The target was the bacterial probable GTP-binding protein EngB: MEFKKAHFVTGAPSLDVCPDAYYPEICLAGRSNVGKSSLINALVNHKGLARTSNTPGKTQQMNYYLVDDKAYLVDLPGFGYAKVSKKERERWGRDIREYLLERTTLRLVVHLVDIRHKPSKLDEEFFYWLGANRLPFIVVLSKGDKISRNKRQQSKARVKRILDEMNIEVPIVISSVKEDIGTSEVKDLISEFVS

The starting binder was a nanobody, numbered sequentially along its chain: QVQLVESGGGSAQPGGSLRLSCAVSGSINDIPAIGWFRQAPGKQRELVARIDLIYRKPNYADSVKGRFTISRDNGWNTVYLQSNSLKPEDSAVYYCNVVTIQLGFSDHDDYWGQGTQVTVSS

Modelled complex:
């Protein structure tokens, strides 16, 4: 894929209303404010295509973007919302689980972790769950421009160790949208899984 | 939904052994941890042993270290507590406990068995 053109297709609150499963899909996952929308915009070189707003009271949706008329990028709702009821969190978890397990065209999960922090318990549980369900994924350590090169490598090694303890071996990419670090590597990985 | 069925309780002599079993139904892929708790009359429920399935690490209460072993079968639908060198103070109702992952959030749902009585003679 060349990532030359992209446009918003739809927002889907659940699997039932996702677009027809015609194109291969790559979904982006991670905690709110980890930089998912910024990464999408950098991948397709389109400032403002994916929006970063988390408006309270609105239904959480999976936002579909068609890239190069060949694949969907799917922006999942951010993890760790504290502003929603327990019932809504349970519905969100059920809907996302159903998508991840039953969406036949899903080829890769791109999970973002802010490089400045160790993975949270939430991130570790998601790594475990993805591995247990044999779902292909990569880890992107976002906001690499916020720390030194030595600290970037330390963060990558820490995540590698966590995954090794789970018997999981997946690519770990350091990224920075501001400094254009890792974008090309993420594109190459996405292209590999959609081919 | 997760369901738990405990078995293997009963009476033992001091120094004896019992093997408790917990059969777990439902998807194991959502279960980051499974454990055994116990409650003696007039006391609070306490952790006995727990296995962290994320890191594959058992954890034991100090009162049972070296005497009790938590394990799972190869299919892992059954978790065992091998209780050796039993003492009268081990007498309690033993409960299997499972927590399940709530994707996207740190909340877990707890599931408990009905309990199985262990009685060690004095």
């Amino acid at each position: 894929m060349e990532f030359k053109k992209a446009h918003f297709v739809t927002g889907a609150p659940s699997l039932d209303v996702c677009p027809d499963a015609y194109y291969p899909e790559i979904c982006l996952a991670g905690r709110s404010n980890v930089g998912k929308s910024s990464l999408i915009n950098a991948l397709v070189n389109h400032k403002g295509l994916a929006r970063t707003s988390n408006t309270p009271g609105k239904t959480q949706q999976m936002n579909y973007y068609l890239v190069d008329d060949k694949a969907y990028l799917v922006d999942l709702p951010g993890f760790g919302y504290a502003k929603v009821s327990k019932k809504e969190r349970e519905r969100w978890g059920r809907d996302i689980r159903e998508y991840l397990l039953e969406r036949t065209t899903l080829r890769l999960v791109v999970h973002l972790v802010d490089i400045r922090h160790k993975p949270s318990k939430l991130d570790e549980e998601f790594f475990y769950w993805l591995g247990a369900n044999r779902l292909p994924f990569i880890v992107v350590l976002s906001k690499g421009d916020k720390i030194s090169r030595n600290k970037r490598q330390q963060s990558k090694a820490r995540v590698k160790r966590i995954l090794d303890e789970m018997n999981i071996e997946v690519p770990i990419v350091i990224s920075s949208v501001k400094e254009d670090i890792g974008t090309s590597e993420v594109k190459d990985l996405i292209s590999e899984f959609v081919s | 939904q997760v369901q738990l069925v405990e078995s293997g309780g009963g009476s033992a002599q001091p120094g004896g052994s019992l093997r408790l079993s917990c059969a777990v139904s439902g998807s194991i892929n959502d279960i980051p941890a499974i454990g055994w708790f116990r409650q003696a009359p007039g006391k609070q429920r306490e952790l006995v042993a727990r296995i962290d399935l994320i890191y594959r690490k058992p954890n034991y209460a100090d009162s049972v270290k070296g005497r009790f072993t938590i394990s799972r079968d190869n299919g892992w639908n059954t978790v065992y507590l091998q209780s050796n060198s039993l003492k009268p103070e081990d007498s309690a109702v033993y409960y299997c406990n499972v927590v399940t992952i709530q994707l996207g959030f740190s909340d877990h749902d707890d599931y408990w068995g009905q309990g199985t009585q262990v009685t060690v003679s004095s």

All structures and outcomes here are computational predictions, untested by experiment.

The first design carried Tyr55Phe in the binder's CDR2 loop, where tyrosine hydrogen-bonded to target Glu124 and rested against Glu165 and Met166. Computed binding went down sharply, and the nanobody could not be placed reliably. Losing the hydroxyl may have mattered in this setting. The starting sequence remained the current lead.

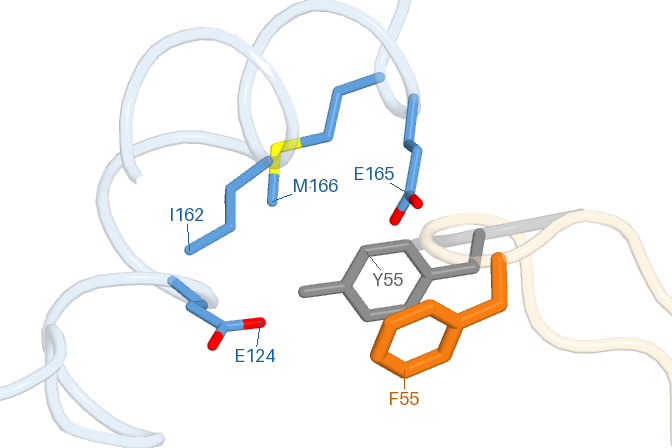
Tyr55Phe near target Glu124, Glu165 and Met166, with the old side chain gray, the new one orange and target residues blue. Here and below, any dashes link polar atoms that lie close in one sampled model; the description keeps to bonds found in a majority of the models.

Phe105Val changed a CDR3 ring that touched target Gly80, Val84, Arg89 and Trp92. It was predicted to be very damaging and was dropped. No dependable binding geometry emerged; perhaps valine alone could not replace such broad packing.

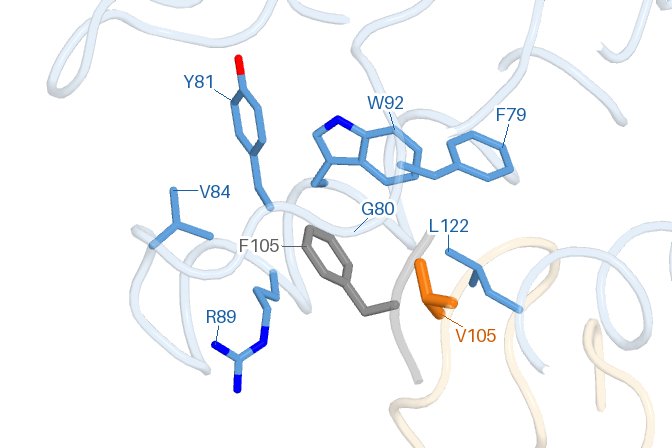
Phe105Val overlaid on the earlier pose, near target Gly80, Val84, Arg89 and Trp92.

Gln102Ile, also in CDR3, replaced a glutamine lying against target Glu90. Computed binding went up greatly, making this the current lead. Isoleucine still touched Glu90, and binder His108 gained a backbone hydrogen bond to target Lys86, while binder Ile101 lost contact with target Arg97 and Tyr128. That exchange did not clearly explain the gain.

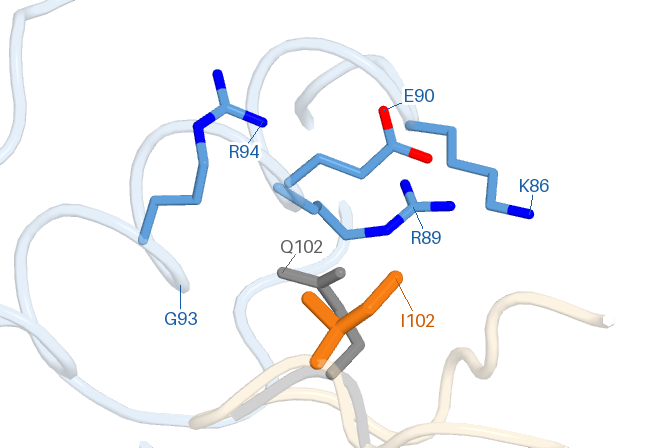
Gln102Ile beside target Lys86, Arg89 and Glu90.

His108Trp enlarged a CDR3 residue that touched and hydrogen-bonded to target Glu125, besides bonding to Lys86. The design scored below the current lead and was set aside. Tryptophan preserved both Glu125 interactions but lost the Lys86 bond, possibly because its bulk shifted the loop.

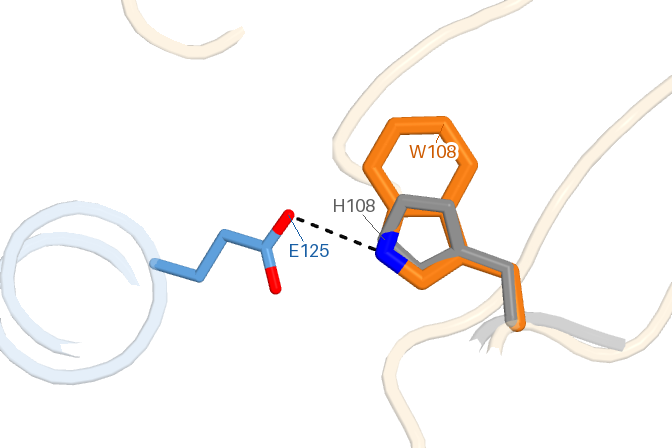
His108Trp next to target Glu125.

Ser27Gln, Asp30Arg and Phe105Met came together. In CDR1, Ser27 grazed target Arg97, while Asp30 formed a salt bridge with it and hydrogen-bonded to Trp129; binder Phe105 touched target Gly80, Arg89 and Trp92. The design was predicted to bind far worse and was discarded. Its placement was uncertain. Repulsion between the new arginine and target Arg97 was plausible, but no mutation was tested separately.

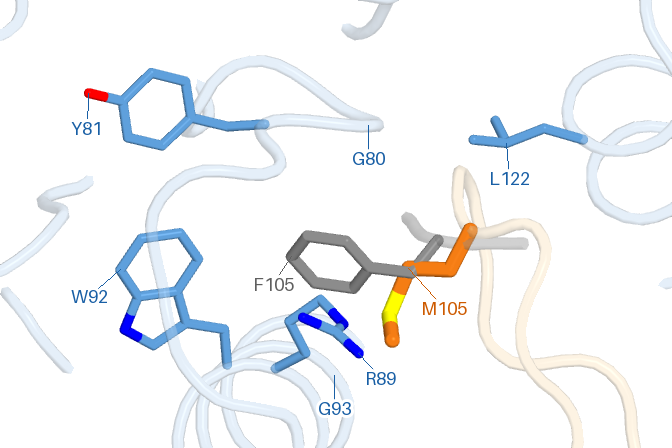
Phe105Met overlaid on the earlier pose, near target Gly80, Arg89 and Trp92.

Leu103Ile and Gly104Asp altered neighbors in CDR3. The leucine nestled against target Arg97, Phe126 and Trp129, and the glycine shared a backbone-to-backbone hydrogen bond with target Gly80. Computed binding fell steeply, and neither was kept. No convincing complex emerged; a differently branched side chain, an added charge or both may have fitted poorly.

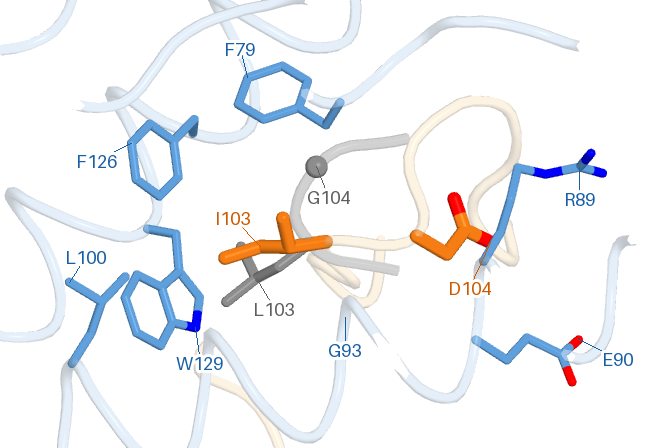
Leu103Ile and Gly104Asp among target Phe79, Phe126 and Trp129.

Asn29Asp changed a CDR1 residue that touched target Ala132 and Asn133 and hydrogen-bonded to the latter. It was predicted to be very harmful and was rejected. The binding geometry was unresolved, but aspartate adds a charge and lacks asparagine's side-chain hydrogen-bond donor, either of which could have mattered.

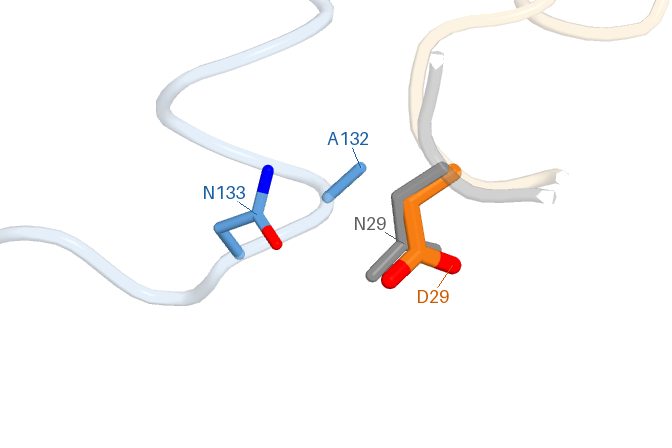
Asn29Asp overlaid on the earlier pose, beside target Ala132 and Asn133.

Tyr55Gly removed the binder side chain that met target Glu124, Glu165 and Met166. It scored far below the current lead, which stood. Glycine made no lasting contact, and binder His108 lost its bond to target Lys86. Binder Leu53 and Ile54 picked up target Tyr128 and Glu124, respectively, apparently too little to replace the ring.

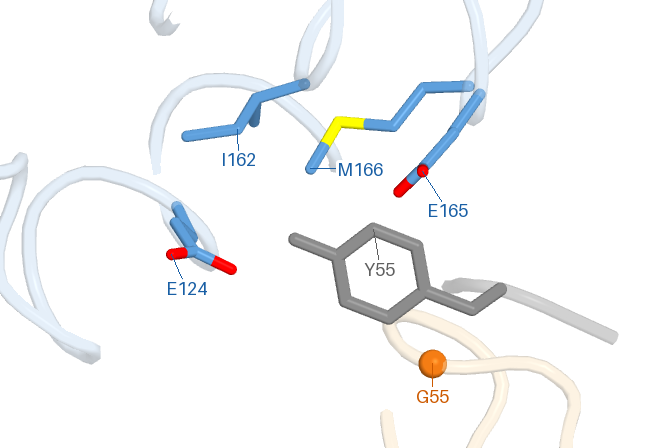
Tyr55Gly near target Glu124, Ile162, Glu165 and Met166.

Gly104Arg put a long, charged side chain where the binder's backbone bonded to target Gly80. Computed binding dropped heavily, so glycine stayed. The nanobody had no reliable placement, perhaps because arginine crowded the site or restricted the loop's shape.

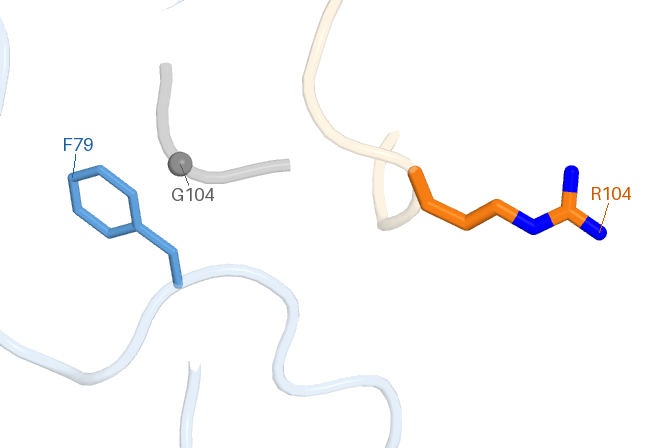
Gly104Arg overlaid on the earlier pose, beside target Phe79.

The next design combined Tyr55Phe, Phe105Thr and Ser106Glu. The tyrosine contacted target Glu124, Glu165 and Met166, the phenylalanine met Gly80, Arg89 and Trp92, and the serine only brushed Leu122. It was predicted to bind better and became the current lead.

Binder Phe55 lay against target Glu124, Ile162, Glu165 and Met166, Thr105 retained only target Arg89, and Glu106 formed a salt bridge with target Arg31. Target Lys86 lost its bond to binder His108 but met binder Asp107. The new charge pair may have offset losses elsewhere, since Tyr55Phe alone had scored poorly, though its contribution was not isolated.

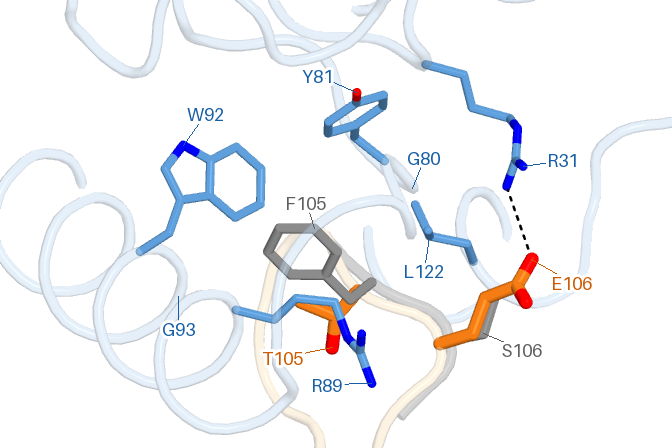
Phe105Thr and Ser106Glu near target Arg31, Arg89, Trp92 and Leu122.

Asp30Phe, Ile101Val and Gly104Phe followed. The aspartate engaged target Arg97 and Trp129, the isoleucine touched Glu125, and the glycine bonded to Gly80. Together they were predicted to be severely damaging, and none was retained. Binder Phe104 kept the backbone bond and reached target Phe79, Gly93, Ile96, Arg97, Leu100 and Phe126. However, binder Val101 only skimmed Glu125, Phe30 moved to target Glu125 and Tyr128, and binder Asn29 lost its contacts. Disruption of CDR1 may have outweighed the added packing.

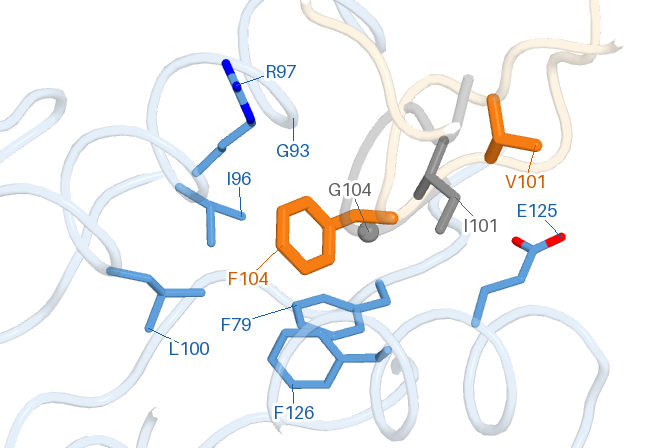
Gly104Phe and Ile101Val with target Phe79, Ile96, Leu100, Glu125 and Phe126.

Phe55Tyr, Arg56Gly and Glu106Pro changed the ring beside target Ile162 and Met166, an arginine bonded to the backbone of target Glu165, and the partner of target Arg31. This design scored far below the current lead and was dropped. Tyrosine regained its Glu124 hydrogen bond, but glycine and proline made no stable contacts, and binder His108 stopped packing against target Glu125. The lost salt bridge or proline's rigidity could have contributed.

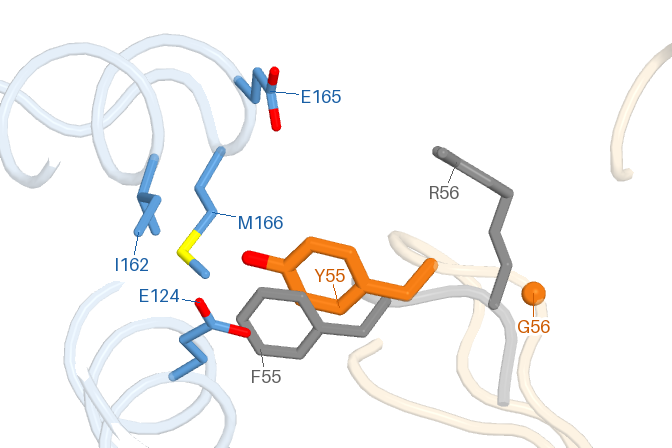
Phe55Tyr and Arg56Gly near target Glu124, Glu165 and Met166, with the old binder overlaid on the new pose.

Leu103Gly removed the side chain lying against target Arg97, Phe126 and Trp129. Computed binding went down sharply, so leucine stayed. The complex could not be modelled with confidence, consistent with leucine serving as a hydrophobic anchor.

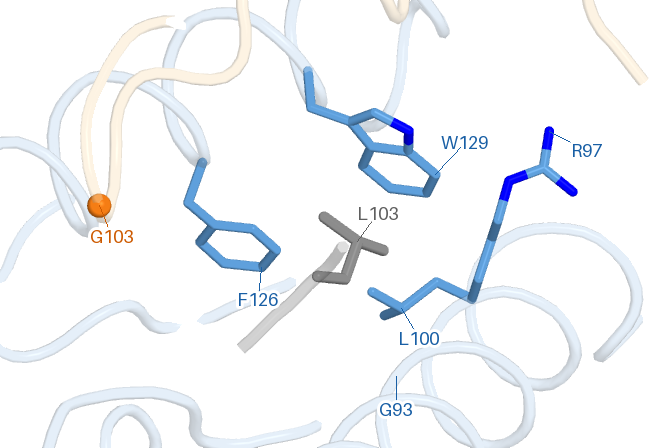
Leu103Gly overlaid on the earlier pose, near target Arg97, Phe126 and Trp129.

Ala33Tyr in CDR1 and Asp110Glu in CDR3 changed residues with no persistent target contact. The pair was predicted to be advantageous and joined the current lead. Binder Tyr33 reached target Lys121, while Glu110 remained unengaged. A ring resting against lysine's long hydrocarbon stem offered a plausible explanation, although the mutations were not tested apart.

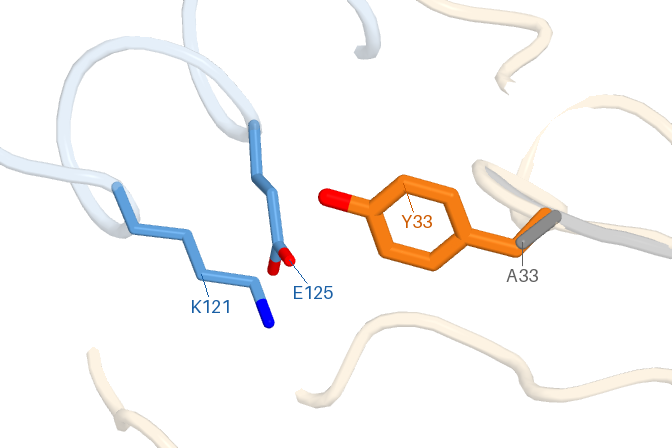
Ala33Tyr beside target Lys121 and Glu125.

Phe55Tyr and Arg56Gly were then tried as a pair. The phenylalanine touched target Glu124, Ile162, Glu165 and Met166; the arginine now only grazed Met166 and Asn167. They were predicted to be tolerated, scoring about level with the current lead, which was retained. Tyrosine hydrogen-bonded to Glu124, glycine made no lasting contact, and binder Asp30 added packing against target Arg97. This cast suspicion on Glu106Pro in the earlier trio, though the backgrounds differed.

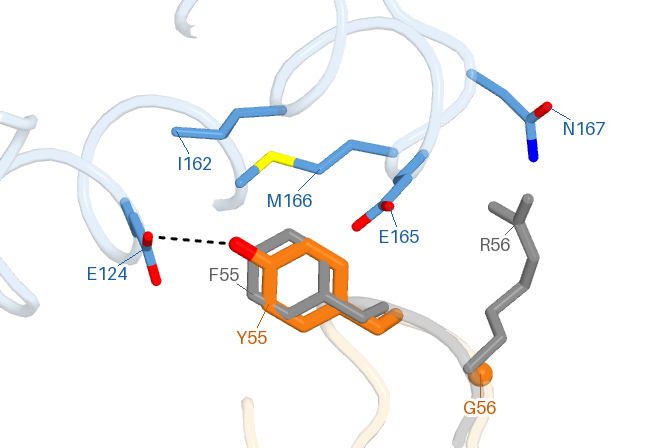
Phe55Tyr and Arg56Gly near target Glu124, Glu165, Met166 and Asn167.

Ile54Arg and Ile101Tyr replaced isoleucines that both touched target Glu125, the former also meeting Tyr128 and Met166, the latter Trp129. The design was predicted to bind much worse and was rejected. Arginine kept only Tyr128, and tyrosine only Glu125. Binder Ile31 lost its backbone bond to target Tyr128, and binder Phe55 lost target Glu124 and Ile162, suggesting that the larger side chains disturbed a close fit.

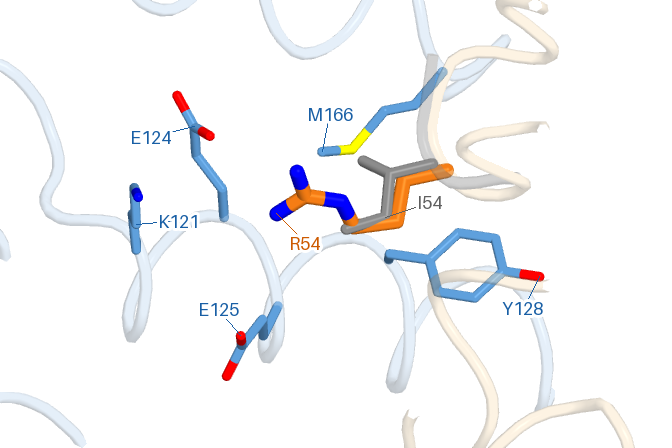
Ile54Arg among target Glu124, Glu125, Tyr128 and Met166.

Tyr33Arg, Ile102Pro and Thr105Asn changed residues resting, respectively, on target Lys121, on Glu90, and on Arg89 and Trp92. Computed binding fell steeply, and the current lead held. With no trustworthy geometry, the cause stayed open; repulsion from Lys121 and a proline-distorted CDR3 were both possible.

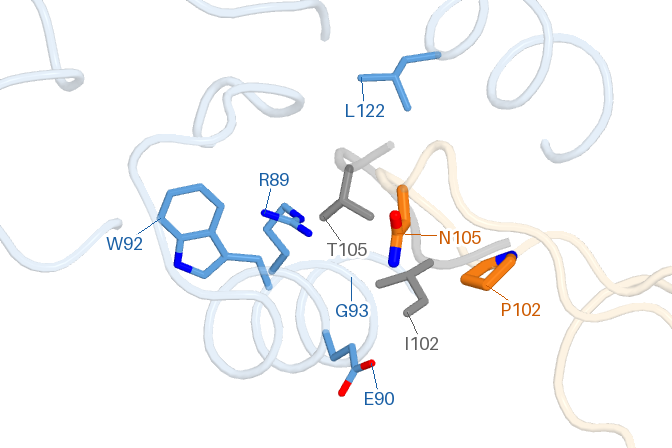
Thr105Asn and Ile102Pro near target Arg89, Glu90 and Trp92.

The best design overall carried Ala33Tyr, Tyr55Phe, Gln102Ile, Phe105Thr, Ser106Glu and Asp110Glu, and was predicted to bind far better than the start: QVQLVESGGGSAQPGGSLRLSCAVSGSINDIPYIGWFRQAPGKQRELVARIDLIFRKPNYADSVKGRFTISRDNGWNTVYLQSNSLKPEDSAVYYCNVVTIILGTEDHDEYWGQGTQVTVSS

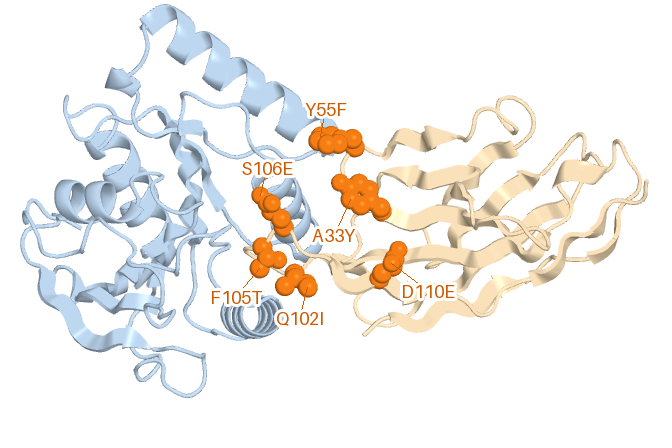
The final complex, with the target pale blue, the binder pale orange and side chains that differ from the start as orange spheres.

For EngB, the predictions favored hydrophobic packing supported by specific polar contacts. The packing came from binder Leu103 against target Phe126 and Trp129, binder Ile54 and Ile101 around target Glu125, and binder Ile102, the only gain traced to a single mutation, against target Glu90. They also favored an aromatic ring at binder position 55, with the choice of tyrosine or phenylalanine depending on context.

The preferred polar contacts joined binder Asn29 to target Asn133, Asp30 to target Arg97, and the Gly104 backbone to target Gly80. Binder Glu106 facing target Arg31, Tyr33 against target Lys121 and the small Thr105 were supported only in combinations. The predictions argued against stripping the side chain from binder position 55 or 103, putting aspartate at 29 or tryptophan at 108, enlarging Gly104, or adding bulk at 54 and 101 together.